User: The target is the flagellar protein FliT from Betaproteobacteria: MNPLSLYESMNALSAQMVEAATACDWDRLTLLEKDCAGLVGMLDARDEPTLLTDAERTRKADLIRRILADDAEVRRHAEPWMAQVKLFLGGGARERTVRRAYGAHSGQ

The starting binder is this nanobody, numbered sequentially along its chain: QLQLVESGGGLVQAGGSMRLSCAASGSITDKVMGWHRQAPGKQRELVAAIGTLLIILDDSVKGRFTISRDNTKNTVYLQMNSLKVEDTAVYYCARIDVDGGGKLYWGQGTQVTVSS

Backbone model:
């Protein structure tokens, strides 16, 4: 197994979360976040640890940094939308949807 | 007591096709399901995974394998086309329950053997 190629795929999928947040598609963002969490769990599922070369370790660290940056960008888009929903609707269904999407991330 | 039961494995010639099925004893709706494989002398590796919206495939199988799900039958499928000898392995179905603390469930595996 090559875990780096799957981390590269995860980086591309986290970009879809940024797209959903930018488009204010909070229902899609919630489903994407659950999918990404499960896919990370699948990537870590092993009977035995994988030994990585130094180059592979460096690449893995870079991919993880990119995934974390995409997550931070998603949060930046969601916070203004939550304020807008509170102003417009008094905190109805949209706030619950955004809270669920970001409740799985620390920093709510 | 979740059970995952794989079926559909066997012997196939290189270039051939095969479909694996994984039947779950409980609902797979909202769960991430996957296929791992373990070739002789190698570590178990993720081949494909499927969530509600997202699919991930190992680069070595892109364009040849397709993962799909039927939530009404609690079943996940792996369609394998253009099989190569290096695809020979025991294939394991897996499920992760994100809401249950990330617990991972495994099936018992099904052997796939690709002959040249």
């Amino acid at each position: 197994m090559n875990p780096l190629s799957l981390y590269e795929s995860m980086n591309a999928l986290s970009a879809q979360m940024v797209e959903a947040a930018t488009a204010c598609d909070w229902d899609r963002l919630t489903l994407l976040e659950k999918d990404c969490a499960g896919l990370v769990g699948m990537l870590d599922a092993r009977d035995e640890p994988t030994l990585l070369t130094d180059a592979e370790r460096t690449r893995k660290a870079d991919l993880i940094r990119r995934i974390l940056a995409d997550d931070a960008e998603v949060r930046r888009h969601a916070e203004p939308w939550m304020a807008q929903v509170k102003l417009f609707l008094g905190g109805g269904a949209r706030e619950r949807t955004v809270r669920r999407a970001y409740g799985a991330h620390s920093g709510q | 007591q979740l059970q995952l039961v794989e079926s559909g494995g066997g012997l196939v010639q290189a270039g051939g096709s095969m479909r694996l099925s994984c039947a779950a004893s409980g609902s797979i709706t909202d769960k991430v399901m996957g296929w791992h494989r373990q070739a002789p002398g190698k570590q178990r590796e993720l081949v494909a995974a499927i969530g509600t919206l997202l699919i991930i495939l190992d680069d070595s199988v892109k364009g040849r394998f397709t993962i799909s799900r039927d939530n009404t039958k609690n079943t996940v499928y792996l369609q394998m086309n253009s099989l190569k000898v290096e695809d020979t392995a025991v294939y394991y179905c897996a499920r992760i329950d994100v809401d249950g603390g990330g617990k991972l469930y495994w099936g018992q595996g099904t052997q796939v053997t690709v002959s040249s």

Expert: All structures and binding effects here are predictions rather than measurements, and may be mistaken.

User: Is G51D/L54V, in the binder's CDR2, deleterious to binding of the target?

Expert: Yes, it is predicted to be severely deleterious, so the starting design stays. There, G51 only grazes target D35, while L54 lies against target L13, L32, D35 and L39 and hydrogen-bonds to D35 through its backbone. The variant cannot be placed reliably on the target. A new carboxylate near D35 might be repelled, but this pair does not separate that from shortening the leucine.

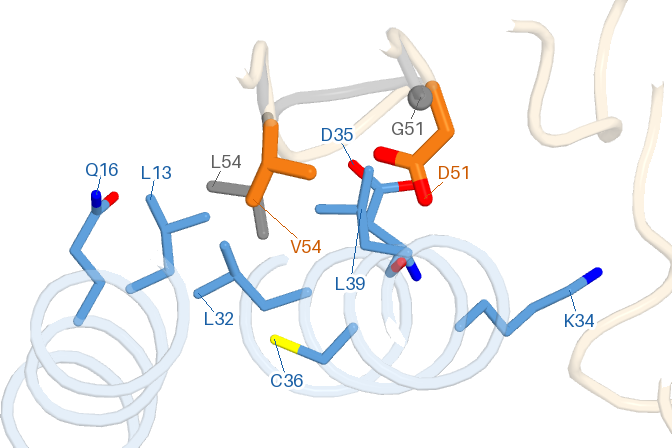
G51D/L54V laid onto the earlier design's pose, with old side chains in gray, new ones in orange and target residues, including L13, D35 and L39, in blue. These views use one predicted model apiece and draw its polar contacts as dashes; a bond that most other predictions lack is treated as absent in the text.

User: What's the verdict on V32S, in CDR1?

Expert: Unfavourable, with far weaker predicted binding. V32 rests on target G38, L39 and M42, whereas serine yields no dependable model of the complex. A small hydroxyl group is probably a poor cover for this nonpolar stretch of helix.

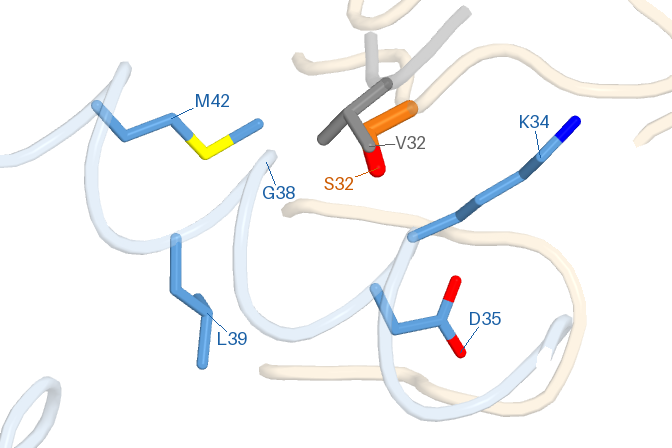
V32S beside target G38, L39 and M42.

User: My colleague thinks D58Q, in CDR2, binds more poorly than the best design so far. Is that true?

Expert: No, predicted binding is comparable, and D58 is kept. The aspartate just brushes target S5 and L6, while glutamine leans on target M1, in a loop. The negative charge seems to matter little here.

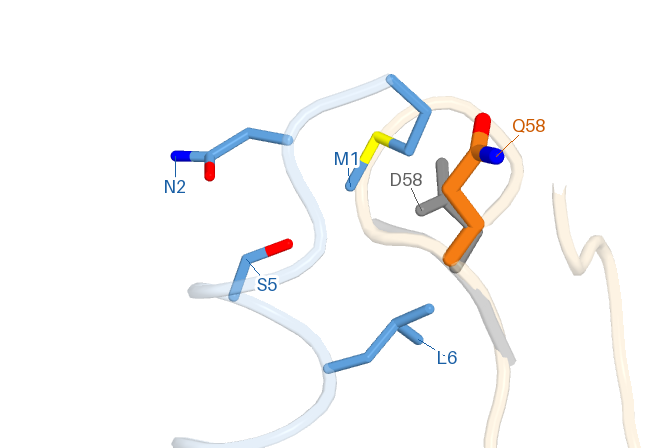
D58Q with target M1, N2, S5 and L6.

User: Does V32W/I56E, spanning CDR1 and CDR2, harm binding?

Expert: Yes, computed binding is far weaker. V32 covers the target helix around G38, and I56 meets target L6, M10 and L39; the variant has no trustworthy pose. Tryptophan may be too bulky, and glutamate would bring a charge among hydrophobic side chains. Either could be responsible.

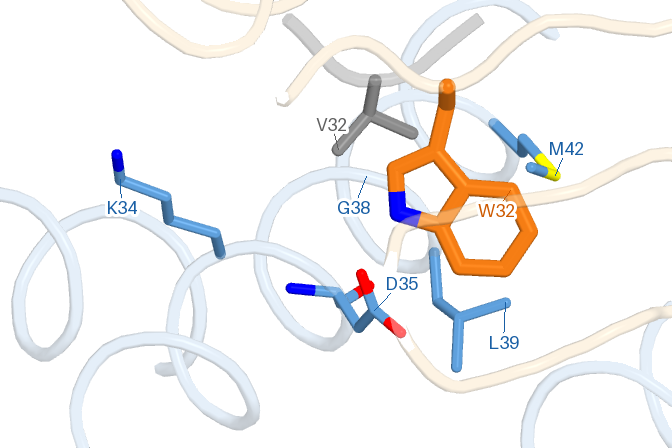
V32W near target D35, G38, L39 and M42.

User: What's the verdict on I55F/D99S, in CDR2 and CDR3?

Expert: Neutral: predicted binding is about the same, and neither substitution is kept. I55 only skims target L13, and D99 forms a salt bridge with target K34. Neither replacement holds a steady contact, which suggests that this salt bridge is dispensable.

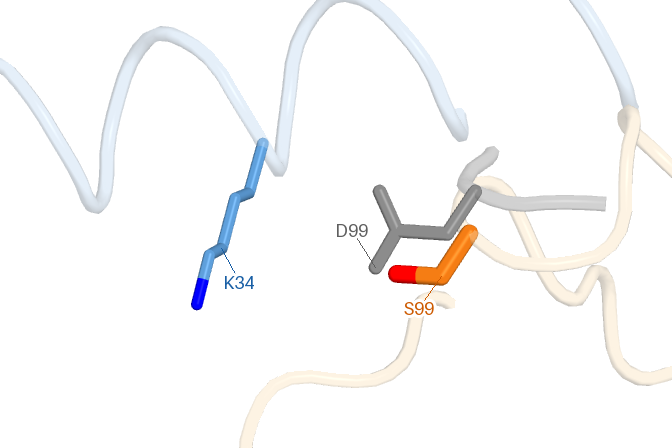
D99S with target K34.

User: Is my colleague right that I96L, in CDR3, weakens binding?

Expert: No, modelled binding is comparable, so I96 stays. Isoleucine touches target G38, G41 and M42, and leucine only G41. An equally large hydrophobic side chain apparently serves about as well, despite its different branching.

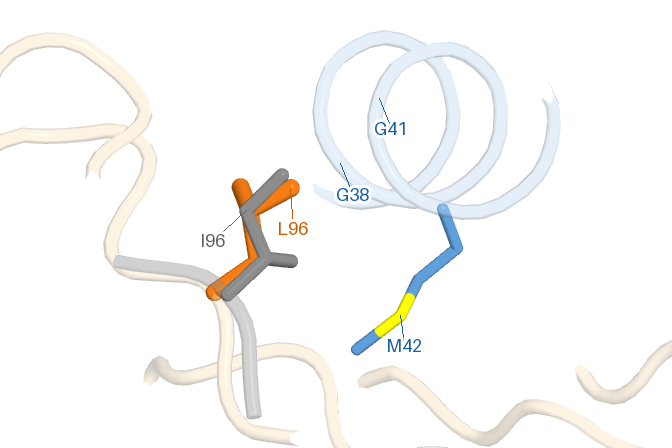
I96L beside target G38, G41 and M42.

User: Is L53Y, in CDR2, deleterious?

Expert: No, it is predicted to be advantageous, and this variant becomes the best design so far. Like leucine, Y53 sits against target L31 and L32 and makes a backbone hydrogen bond to target D35, but it also reaches target R28. An aromatic ring with a polar tip suits a place where leucines border an arginine, which may explain the gain. Elsewhere, binder L46 and I56 pick up target M1, while L46 leaves target L6 and L43, and binder V32 leaves target L39.

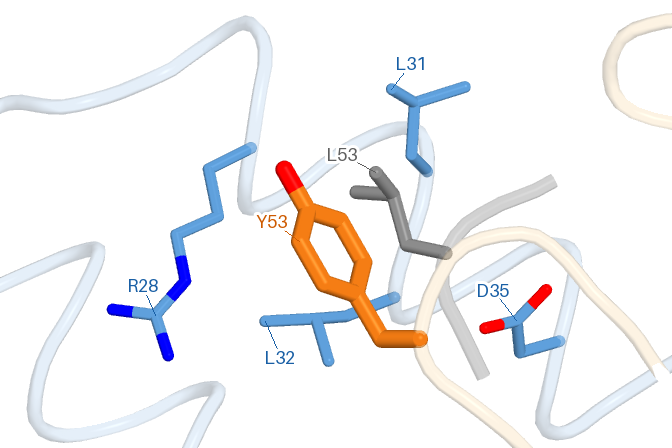
L53Y with target R28, L31, L32 and D35.

User: What's the verdict on adding L104T, in CDR3?

Expert: Favourable: predicted binding improves, and L104T is carried forward with L53Y. L104 lies against target M42 and A45, whereas threonine has no lasting contact. Binder D30 now meets target K34, which loses its salt bridge with binder D99, and binder A49 replaces A94 against target M42. The smaller residue may let the binder settle differently, but the contacts do not clearly explain the gain.

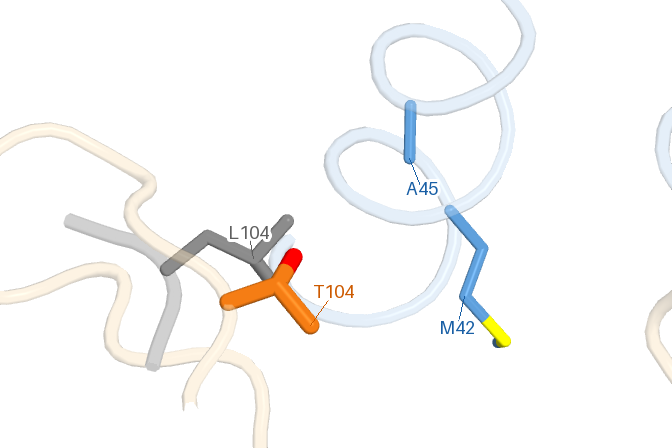
L104T near target M42 and A45.

User: My colleague expects A49Y/I96N, in CDR2 and CDR3, to bind more poorly than the best design so far. What is your opinion?

Expert: The prediction agrees with your colleague, and the pair is dropped. A49 touches only target M42; tyrosine adds G38 and L39, plus hydrogen bonds to the target backbone at D35 and L39. N96 keeps isoleucine's contacts with target G41 and M42 and adds G38. However, binder D30 loses its salt bridge to target K34, and binder L46 loses target M42. Crowding by the ring, or a polar amide on a nonpolar surface, may outweigh the added contacts.

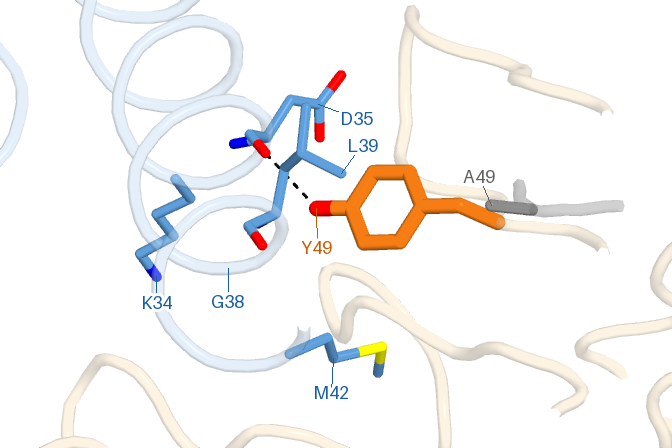
A49Y with target D35, G38, L39 and M42.

User: Is V32K/L54Y, in CDR1 and CDR2, deleterious to binding?

Expert: Yes, it is predicted to be deleterious. K32 trades valine's contacts with target D35 and G38 for M42. Y54 still meets target L13 and D35 and adds L39, but lacks leucine's backbone hydrogen bond to D35. Binder T52 also leaves target L31. The cost could come from lysine's charge on a nonpolar patch, tyrosine's bulk, or both.

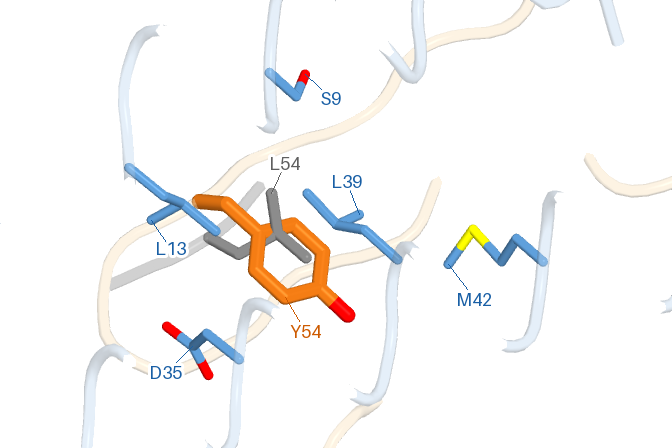
L54Y beside target L13, D35 and L39.

User: And the verdict on D30G/L54V, in the same two loops?

Expert: Favourable: computed binding improves, so both join L53Y/L104T in the best design so far. G30 gives up aspartate's salt bridge and hardly reaches target K34. V54 stays against target L13 and D35, without the backbone hydrogen bond. These losses do not explain the improvement, and neither substitution can be credited alone. Since valine is acceptable here, G51D looks the likelier problem in G51D/L54V, although the surrounding sequence differs.

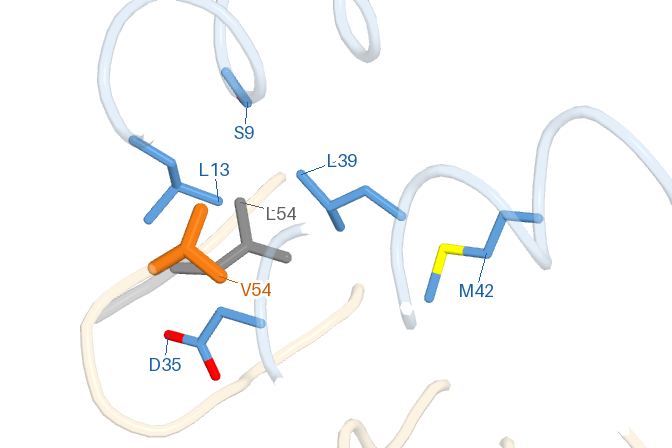
L54V with target L13, D35 and L39.

User: Does I56L/D58I, in CDR2, bind more poorly, as my colleague believes?

Expert: Yes, expected binding is weaker, and the pair is not kept. I56 contacts target M1, S9 and L39; leucine retains L39 but swaps the others for L6. Binder position 58 touches target M1 either way, while binder L46 and A49 lose target M1 and M42, respectively. Isoleucine's branching may fit position 56 better, though D58I could contribute.

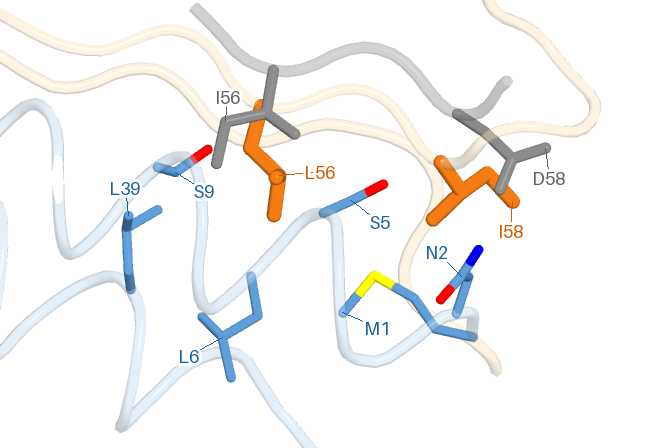
I56L/D58I with target M1, L6, S9 and L39.

User: Is I56Y on its own deleterious?

Expert: Yes, predicted binding falls sharply. Tyrosine keeps target L39 but meets S5 and L6 in place of M1 and S9. Binder L46 and A49 again lose target M1 and M42, and new hydrogen bonds from binder H36 to the target's M42 backbone and from binder D59 to target N2 do not compensate. The ring is probably too large to sit as isoleucine does.

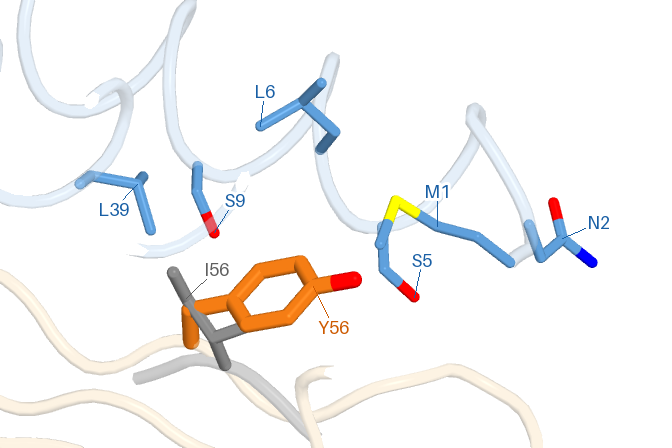
I56Y with target M1, S5, L6, S9 and L39.

User: What's the verdict on D99L, in CDR3?

Expert: Neutral. Predicted binding is essentially unchanged, and D99 stays. In this design neither aspartate nor leucine holds on to the target, so the added hydrophobic surface presumably has nothing to work with.

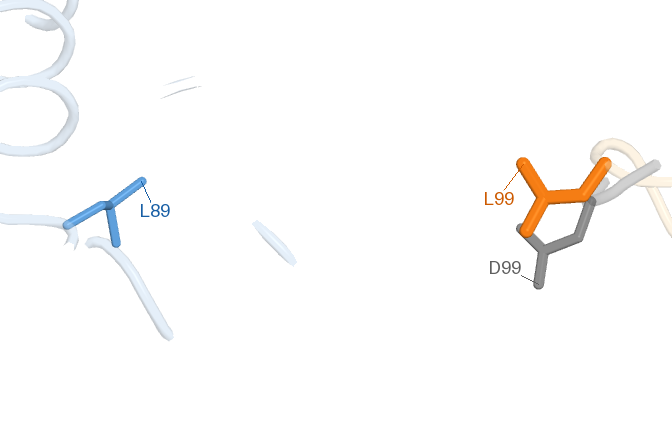
D99L with target L89.

User: My colleague suspects that V54G, in CDR2, binds less well than the best design so far. Do you agree?

Expert: Yes, modelled binding is much weaker. Glycine regains the backbone hydrogen bond to target D35 but loses valine's packing against target L13 and D35. The binder shifts, and its I56 leaves target M1. This suggests that a hydrophobic side chain at position 54 matters more than that hydrogen bond.

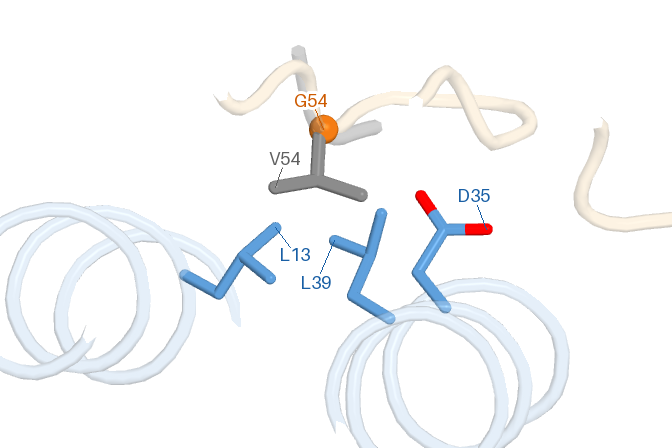
V54G near target L13, D35 and L39, with the old binder laid onto the new pose.

User: Is V32Y/I96S, in CDR1 and CDR3, harmful to binding?

Expert: Yes, the predicted loss is large. Y32 keeps valine's contacts with target D35 and G38 and adds M42, while S96 loses isoleucine's hold on M42 and finds no other steady partner. Binder A49, I56 and D58 also part from target M42, S9 and M1, respectively. An oversized ring, the loss of hydrophobic cover at position 96, or both may be the cause.

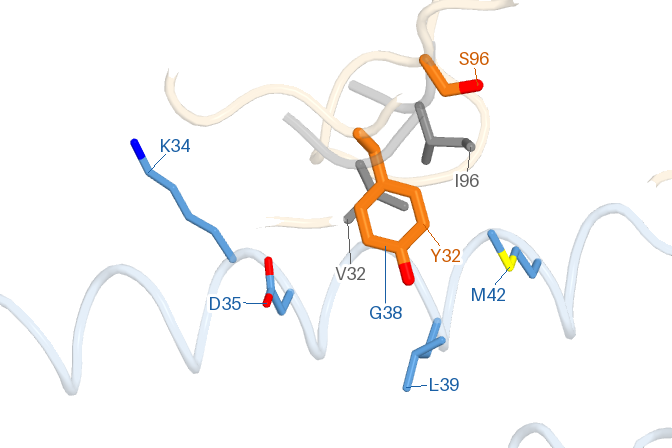
V32Y/I96S beside target D35, G38 and M42.

User: What's the verdict on T52I/I56V, in CDR2?

Expert: Unfavourable, with far weaker computed binding. I52 preserves threonine's contact with target L31 and its backbone hydrogen bond to target D35. V56 keeps target M1 and L39 but no longer reaches S9. The binder moves, and its A49 loses target M42. These modest contact changes do not fully explain so large a drop, and the two substitutions cannot be separated.

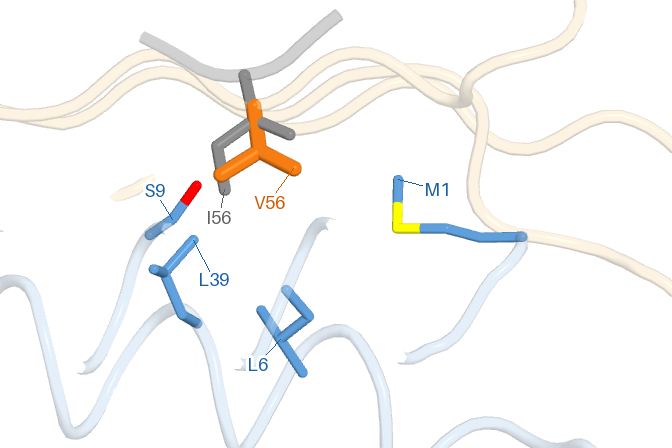
I56V with target M1, L6, S9 and L39.

User: Which design is best overall?

Expert: It is D30G/L53Y/L54V/L104T, which has a confidently modelled interface and is predicted to bind far better than the starting design: QLQLVESGGGLVQAGGSMRLSCAASGSITGKVMGWHRQAPGKQRELVAAIGTYVIILDDSVKGRFTISRDNTKNTVYLQMNSLKVEDTAVYYCARIDVDGGGKTYWGQGTQVTVSS

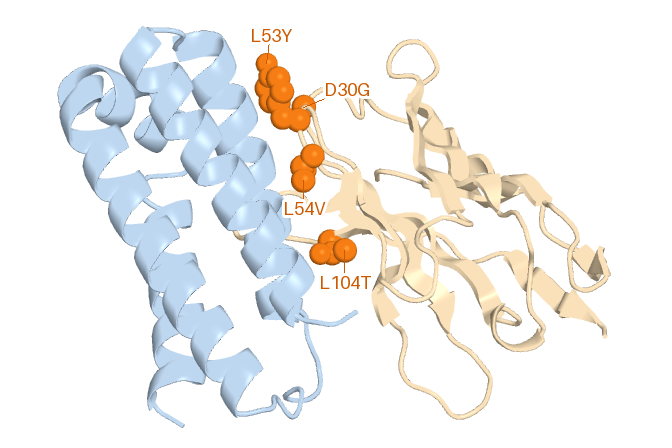
The whole final complex, with the target in pale blue, the binder in pale orange and the side chains that differ from the start as orange spheres.

User: What does this target want from a binder?

Expert: The predictions favour a closely fitted, mostly hydrophobic surface against the target's helices, led by CDR2. Binder T52 and Y53 offer backbone hydrogen bonds to target D35, and the tyrosine spans target R28, L31 and L32. Position 54 does well with an aliphatic side chain such as valine against target L13, and position 56 does best with isoleucine among target M1, S9 and L39.

Further along the helix, the favoured design has a compact V32 over target G38, with binder A49, I96 and framework L46 around target M42. Leucine is also tolerated at 96. Threonine is preferred to leucine at 104, while glycine at 30 is supported only together with L54V.

The predictions argue against serine at 32, glycine at 54 and tyrosine at 56. Less directly, paired substitutions warn against bulky or charged residues at 32, acidic ones at 51 or 56, and polar ones at 96. Salt bridges to target K34 appear optional, and extra contacts seem less valuable than side chains of a size and shape that fit.